Side-chain swaps in a minibinder for the BCL10 CARD domain

The starting design is a helical minibinder of 76 residues that lies against the CARD domain of rat B-cell lymphoma/leukemia 10 (BCL10), mainly through its third and fourth helices. All structures and binding outcomes here are computed, and none has been checked by experiment.

Target: LTEVKKDALENLRVYLCEKIIAERHFDHLRAKKILSREDTEEISCRTSSRKRAGKLLDYLQENPKGLDTLVESIRREKTQNFLIQKITD

Starting design: SLQIERDMARLADPNISDRDFEETAERAIRDLANRDPGNGKMERFLKLGLAVVIQEGMSPSDMQVMINFLQALAQN

Computed backbone of the complex, before any changes:
Amino acid sequence: LTEVKKDALENLRVYLCEKIIAERHFDHLRAKKILSREDTEEISCRTSSRKRAGKLLDYLQENPKGLDTLVESIRREKTQNFLIQKITD
Amino acid sequence: SLQIERDMARLADPNISDRDFEETAERAIRDLANRDPGNGKMERFLKLGLAVVIQEGMSPSDMQVMINFLQALAQN
Repeated sequence: LTEVKKDALENLRVYLCEKIIAERHFDHLRAKKILSREDTEEISCRTSSRKRAGKLLDYLQENPKGLDTLVESIRREKTQNFLIQKITD
Repeated sequence: SLQIERDMARLADPNISDRDFEETAERAIRDLANRDPGNGKMERFLKLGLAVVIQEGMSPSDMQVMINFLQALAQN
């Protein structure tokens, strides 16, 4: 409740922005009606991946389903990549 | 609580399995969220962080980011 929590959340946000590739999640987020087409266009207009991820998080953090749906998209992507790798081995 | 401290020690174990890390981190997140009612946004960010760490392959550096974050929150 404190500077410690604020610093921790900021560090986590920095990490998330470095790792999340926003556009990979647009289809899932639109299918779940979390983002509109206009939202995805506004996010895409940012000039770097880090800025696009940050804008995505800004949109999602105000809606509890938003962040949870992004978690679902990430976990589906991990499962899908595992299966693709297994087939190509 | 003592459970949170035990979880932090397990997460810091360099030999922890990926499955044990995920399970232990999920428990720590839940316990921290329950300790401070109204922390739903923080809980969701922590769950997102864990999902990203897992997607990145649970490298030592990615896991350390999660550990540092949980340790900082557990101290309060």

On binder helix 3, Phe45, Leu48 and Val52 cover a hydrophobic stretch that includes target Leu16, Ile20, Leu67 and Val71. Helix 4 runs along the target from Lys5 to Tyr15, and helix 2 forms salt bridges with target Arg75. Every swap is made in the binder, on the running best, which at first is the starting design.

Binder Asn39 and Met42 graze target Lys5 and Leu9 respectively, Arg44 lies against target Pro64, Leu67 and Asp68, and Glu56 pairs with target Lys19. Is Asn39Ile/Met42Tyr/Arg44Ser/Glu56Gln predicted to bind better? Yes, slightly, and it becomes the running best. Tyr42 reaches target Leu1 and Leu9, and Ser44 hydrogen-bonds to target Asp68. Ile39 stays peripheral, while Gln56 keeps its contact without the salt bridge. The ring's broader cover of the leucines may help, though no swap is tested alone.

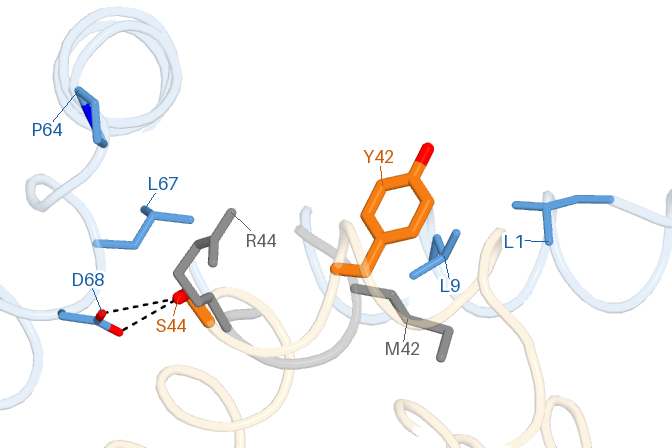
Arg44Ser/Met42Tyr near target Leu1, Leu9, Pro64, Leu67 and Asp68, with old side chains gray, new ones orange and target residues blue. Each close-up shows one of several predicted models, with close polar atoms joined by dashes; a bond that most other predictions lack is treated as absent in the text.

Binder Asp18, on helix 2, has no lasting target contact. Does Asp18Glu make a better or worse predicted binder? Neither, so the running best stands. The longer side chain forms a salt bridge with target Lys78, perhaps too exposed to water to add much.

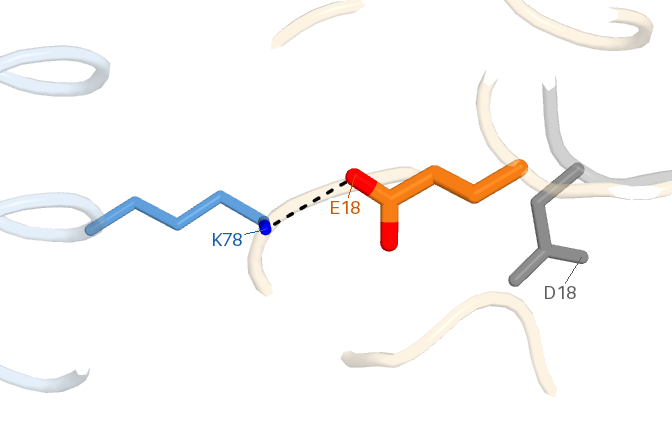
Asp18Glu beside target Lys78.

Binder Phe45 nestles among target Leu9, Leu12, Arg13, Leu16 and Leu67. Does computed binding rise after Phe45Tyr? No, it stays about level, and the swap is not kept. Tyrosine trades target Leu9 for Gln61 and retains the other neighbors, suggesting that the added hydroxyl is tolerated without benefit.

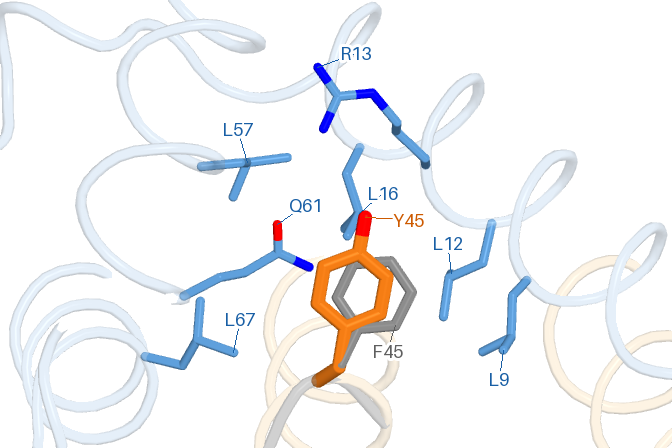
Phe45Tyr among target Leu9, Leu12, Arg13, Leu16, Gln61 and Leu67.

Binder Phe45 occupies that same patch, while Gln55 rests on target Ile74 and hydrogen-bonds to target Glu77. Does Phe45Glu/Gln55Asp strengthen, weaken or preserve binding? It preserves it, by this prediction, and the running best stays. Glu45 hydrogen-bonds to target Gln61, and Asp55 sits near the like-charged target Glu77. Binder Leu46 now meets target Leu12, which may partly compensate for the missing ring.

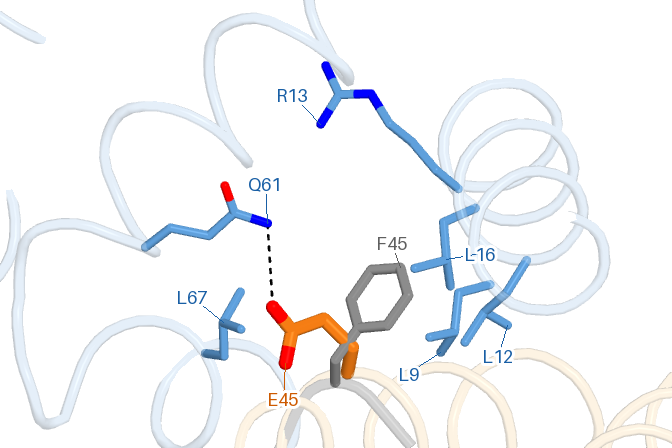
Phe45Glu with target Leu12, Leu16, Gln61 and Leu67.

Binder Ile54 brushes target Lys78, and Gln55 holds target Ile74 and Glu77. Is Ile54Asp/Gln55Arg expected to beat the running best? No, it is predicted to bind worse and is dropped. Asp54 lies against target Lys78, but Arg55 finds no stable partner despite the acidic residue nearby. Losing this position's contact with target Ile74 may contribute.

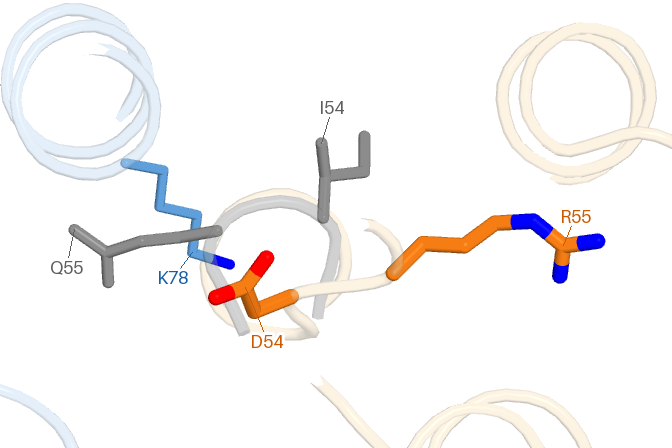
Gln55Arg/Ile54Asp near target Lys78, with the old binder overlaid on the new pose.

On helix 3, binder Gly38 skims target Leu1, and Lys47 skims target Asp68 and Val71. Does Gly38Glu/Lys47Arg give a better or worse predicted binder? A slightly better one, which becomes the running best. Glu38 supplies a side chain to lean on target Leu1 and may steady the helix more than glycine does. Arg47 only grazes target Val71, and its share is unclear.

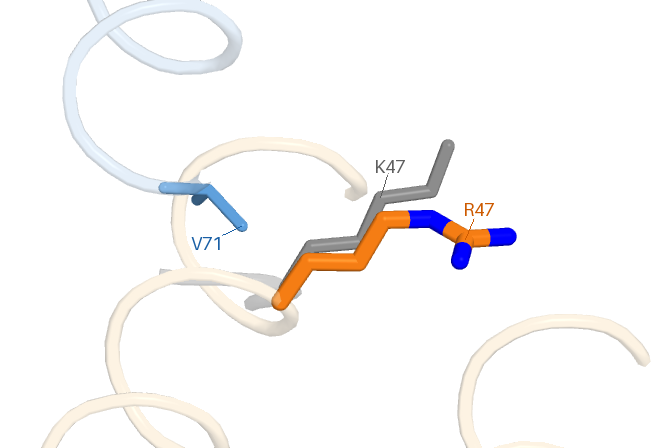
Lys47Arg beside target Val71.

Binder Asp36, in a loop, grazes target Lys5, Tyr42 covers target Leu1 and Leu9, and Val53 and Val65 meet target Tyr15. Does modelled binding rise after Asp36Trp/Tyr42Leu/Val53Trp/Val65Ile? No, it falls, and the variant is set aside. Trp36 settles against target Lys5, but the other three positions loosen or lose their contacts. Thinner packing around the target's leucines and Tyr15 probably outweighs that addition.

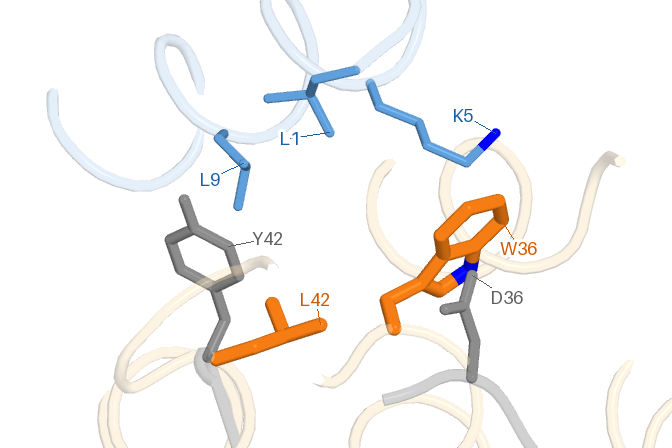
Tyr42Leu/Asp36Trp with target Leu1, Lys5 and Leu9.

With binder Tyr42 on those leucines and Gln55 bonded to target Glu77, does Tyr42Asp/Gln55Asn strengthen, weaken or preserve binding? It weakens it, by this prediction, and is not kept. Asp42 gains a salt bridge with target Lys5 but leaves target Leu1. The shorter Asn55 still touches target Ile74 but lacks the hydrogen bond. A charge pair seems insufficient to repay the combined losses.

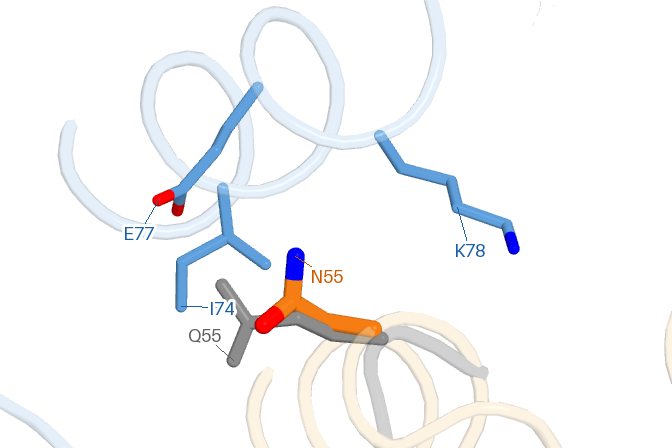
Gln55Asn near target Ile74, Glu77 and Lys78.

Binder Asn34, on helix 2, has no regular target partner, and Ile39 only brushes target Leu1 and Lys5. Is Asn34Lys/Ile39Val the better predicted binder? No, it is about equal, so the running best holds. Neither new residue engages the target consistently, and there is probably little to lose at this edge.

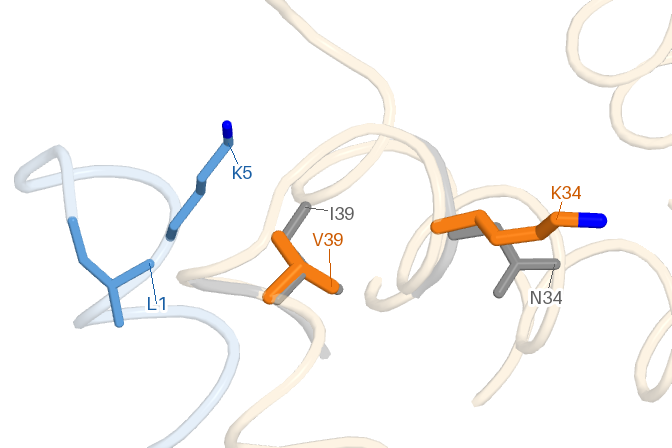
Ile39Val/Asn34Lys with target Leu1 and Lys5.

Binder Ile39 sits at that edge, and Val53 leans on target Tyr15. Does Ile39Trp/Val53Tyr make the predicted binding better or worse? Worse, and the variant is dropped. Trp39 reaches target Lys5 and Leu9, but Tyr53 hardly meets target Tyr15, and binder Val65 loses its hold there too. As with tryptophan earlier, a large ring at 53 may fit less well than compact valine.

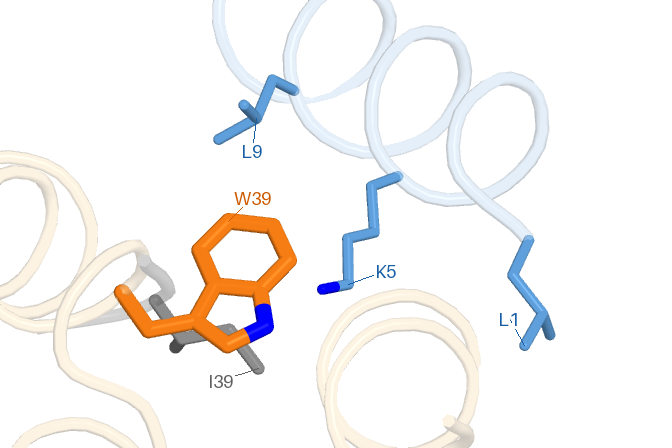
Ile39Trp near target Leu1, Lys5 and Leu9.

Binder Tyr42 covers target Leu1 and Leu9, Gly49 skims target Leu12 and Leu16, Gln55 holds target Ile74 and Glu77, and Gln75, in a loop, has a backbone hydrogen bond with target Lys5. Does computed binding rise after Tyr42Ile/Gly49Ile/Gln55Tyr/Gln75Lys? No, it falls sharply, and the running best stays. Ile49 presses on target Leu12 and Leu16, and Tyr55 spreads over target Ile74, Arg75 and Lys78, but Ile42 loosens and Lys75 disengages. Bulk in place of glycine may disturb how helix 3 seats, though the swaps cannot be separated.

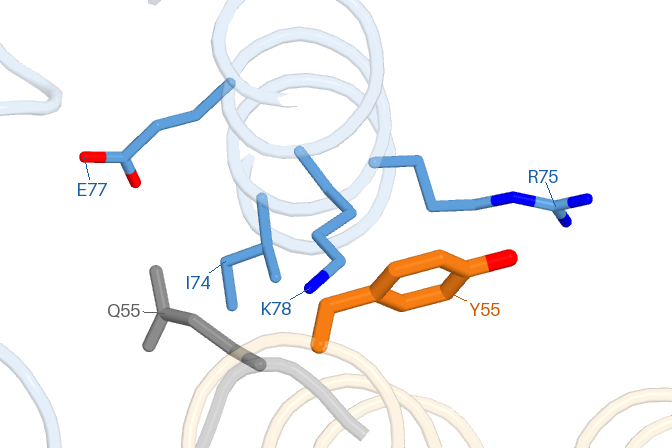
Gln55Tyr with target Ile74, Arg75, Glu77 and Lys78.

Binder Asp18 is unpaired with the target, Tyr42 and Phe45 cover its leucine-rich patch, and Asp62, on helix 4, hydrogen-bonds to target Tyr15. Does Asp18Glu/Tyr42Glu/Phe45Leu/Asp62Pro strengthen, weaken or preserve predicted binding? It weakens it slightly and is not carried forward. Glu18 pairs with target Lys78, but Glu42 and Leu45 reach less of the patch, and Pro62 cannot supply the hydrogen bond. The contacts do not explain why the cost is so small.

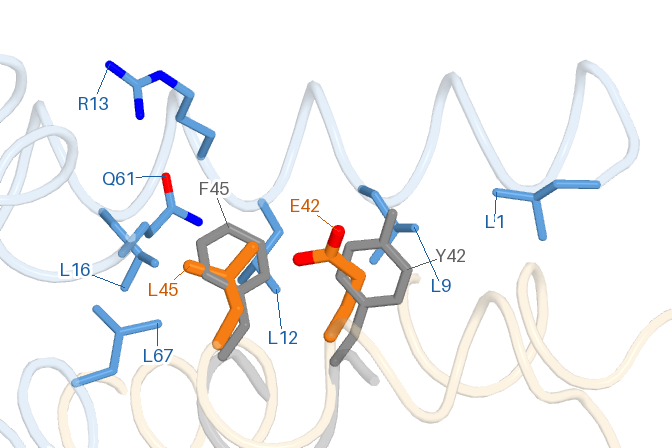
Phe45Leu/Tyr42Glu among target Leu1, Leu9, Leu12, Leu16 and Leu67.

Binder Asp36 grazes target Lys5, with which Gln75 shares a backbone hydrogen bond. Binder Val52 sits among target Tyr15, Leu16, Lys19 and Ile20, and Ala72 skims target Val4, Lys5 and Ala8. Is Asp36Val/Val52Trp/Ala72Leu/Gln75Asp predicted to outdo the running best? No, it comes out far worse and is discarded. Trp52 extends to target Ile74, Leu72 meets target Ala8, Asp75 keeps the bond and Val36 disengages. Tryptophan may overfill a snug site, since binder Val53 loses its packing against target Tyr15, but the other swaps could share the blame.

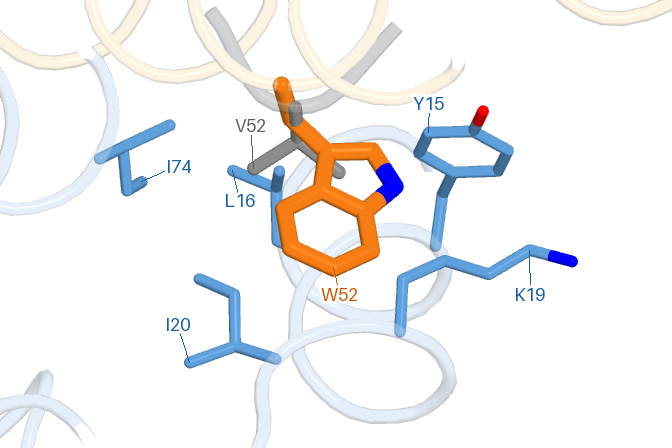
Val52Trp among target Tyr15, Leu16, Lys19, Ile20 and Ile74.

Binder Asp18 lacks a target partner, Phe45 lies in the leucine patch, Gln56 touches target Lys19, and Gln75 bonds with target Lys5. Is Asp18Glu/Phe45Leu/Gln56Glu/Gln75Ala a better or worse predicted binder? Neither; it is comparable, and the running best remains. Glu18 and Glu56 form salt bridges with target Lys78 and Lys19, possibly balancing the reduced reach of Leu45 and the bond lost at Ala75.

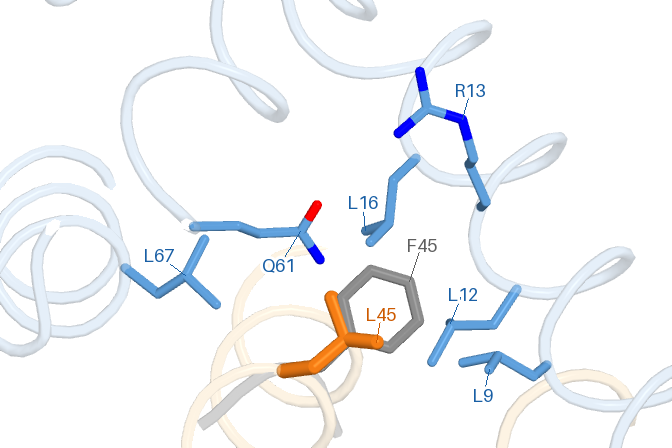
Phe45Leu with target Leu9, Leu12, Arg13, Leu16 and Leu67.

Binder Arg47 brushes target Val71, and Gln55 engages target Ile74 and Glu77. Does modelled binding rise after Arg47Phe/Gln55Ile? No, it stays flat, and neither swap is kept. Phe47 remains marginal, while Ile55 lies against target Ile74, Glu77, Lys78 and Gln85. Wider packing may stand in for the hydrogen bond.

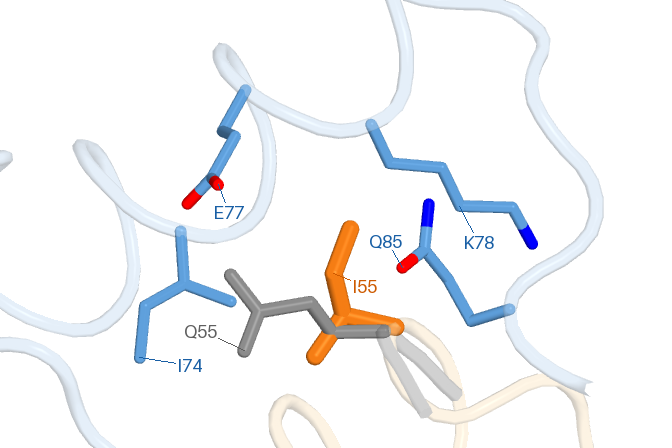
Gln55Ile near target Ile74, Glu77, Lys78 and Gln85.

Binder Phe69, on helix 4, rests on target Ala8 and Leu12. Does Phe69Thr strengthen, weaken or preserve binding? It strengthens it, by this prediction, and becomes the running best. Thr69 retains target Leu12, and binder Leu73 gains target Leu9, although binder Phe45 leaves target Leu67. The credit belongs to this one swap, perhaps because a smaller side chain lets helix 4 settle more comfortably.

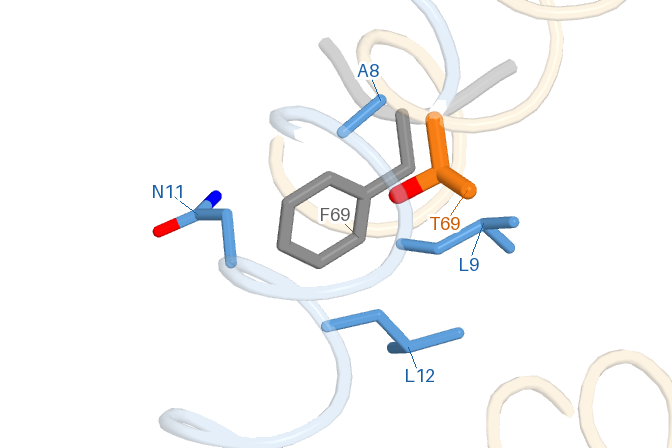
Phe69Thr beside target Ala8, Leu9, Asn11 and Leu12.

Binder Tyr42 covers target Leu1 and Leu9, Ser44 engages target Leu67 and Asp68, Thr69 meets target Leu12, and Leu73 meets target Lys5 and Leu9. Is Tyr42Ser/Ser44Leu/Thr69Arg/Leu73Trp expected to bind better? No, the prediction is far worse, and the running best stands. The binder cannot be placed reliably, so its new contacts are unknown. Removing a ring and a hydrogen bond while adding bulk and charge to helix 4 plausibly spoils the fit.

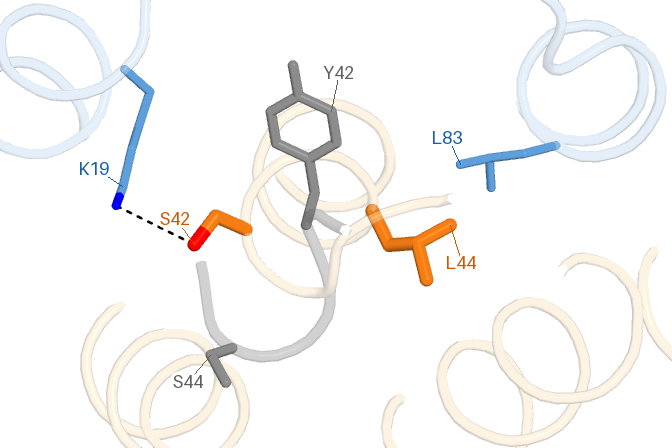
Tyr42Ser/Ser44Leu with target Lys19 and Leu83, with the old binder overlaid on the new pose.

Binder Val53 touches target Tyr15, Gln55 holds target Ile74 and Glu77, Gln56 meets target Lys19, and Thr69 meets target Leu12. Does Val53Ala/Gln55Glu/Gln56Glu/Thr69Ile yield a better or worse predicted binder? A worse one, which is not kept. Glu56 pairs with target Lys19 and Ile69 adds target Ala8, but Ala53 scarcely reaches target Tyr15, and Glu55 faces the like-charged target Glu77. Since aspartate at 55 is tolerated in an earlier variant, lost packing at 53 or renewed bulk at 69 may matter as much as repulsion.

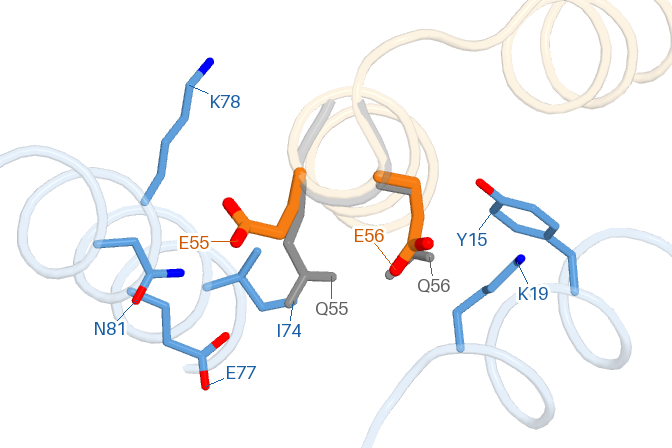
Gln55Glu/Gln56Glu near target Tyr15, Lys19, Ile74, Glu77 and Lys78.

The overall best carries Gly38Glu/Asn39Ile/Met42Tyr/Arg44Ser/Lys47Arg/Glu56Gln/Phe69Thr. It is predicted to bind far better than the starting design, with a confidently modelled interface.

Final design: SLQIERDMARLADPNISDRDFEETAERAIRDLANRDPEIGKYESFLRLGLAVVIQQGMSPSDMQVMINTLQALAQN

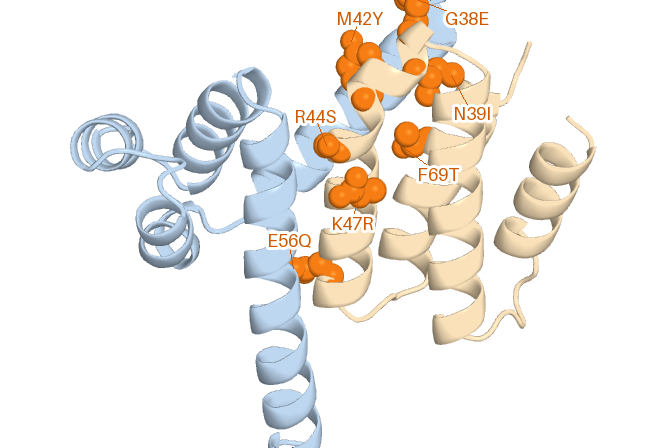
The whole final complex, with the target pale blue, the binder pale orange and side chains that differ from the start as orange spheres.

What does this target want from a binder? The predictions favor a hydrophobic face on helix 3, where binder Phe45, Leu48 and Val52 surround target Leu16. Position 45 tolerates several replacements, and Leu48 is never varied. They also favor tyrosine at 42 over target Leu1 and Leu9, and valine at 53 joining binder Asp62 and Val65 around target Tyr15. Every variant replacing Tyr42 or Val53 does worse, though always alongside other swaps.

The clearest predicted preference is for small threonine over phenylalanine at binder position 69. At the rim, the favored design has Ser44 and Gln55 hydrogen-bonding to target Asp68 and Glu77, although the latter bond appears replaceable. The predictions caution against combinations that add bulk at binder positions 49, 52, 53 or 69, and against expecting extra salt bridges to improve on a close fit.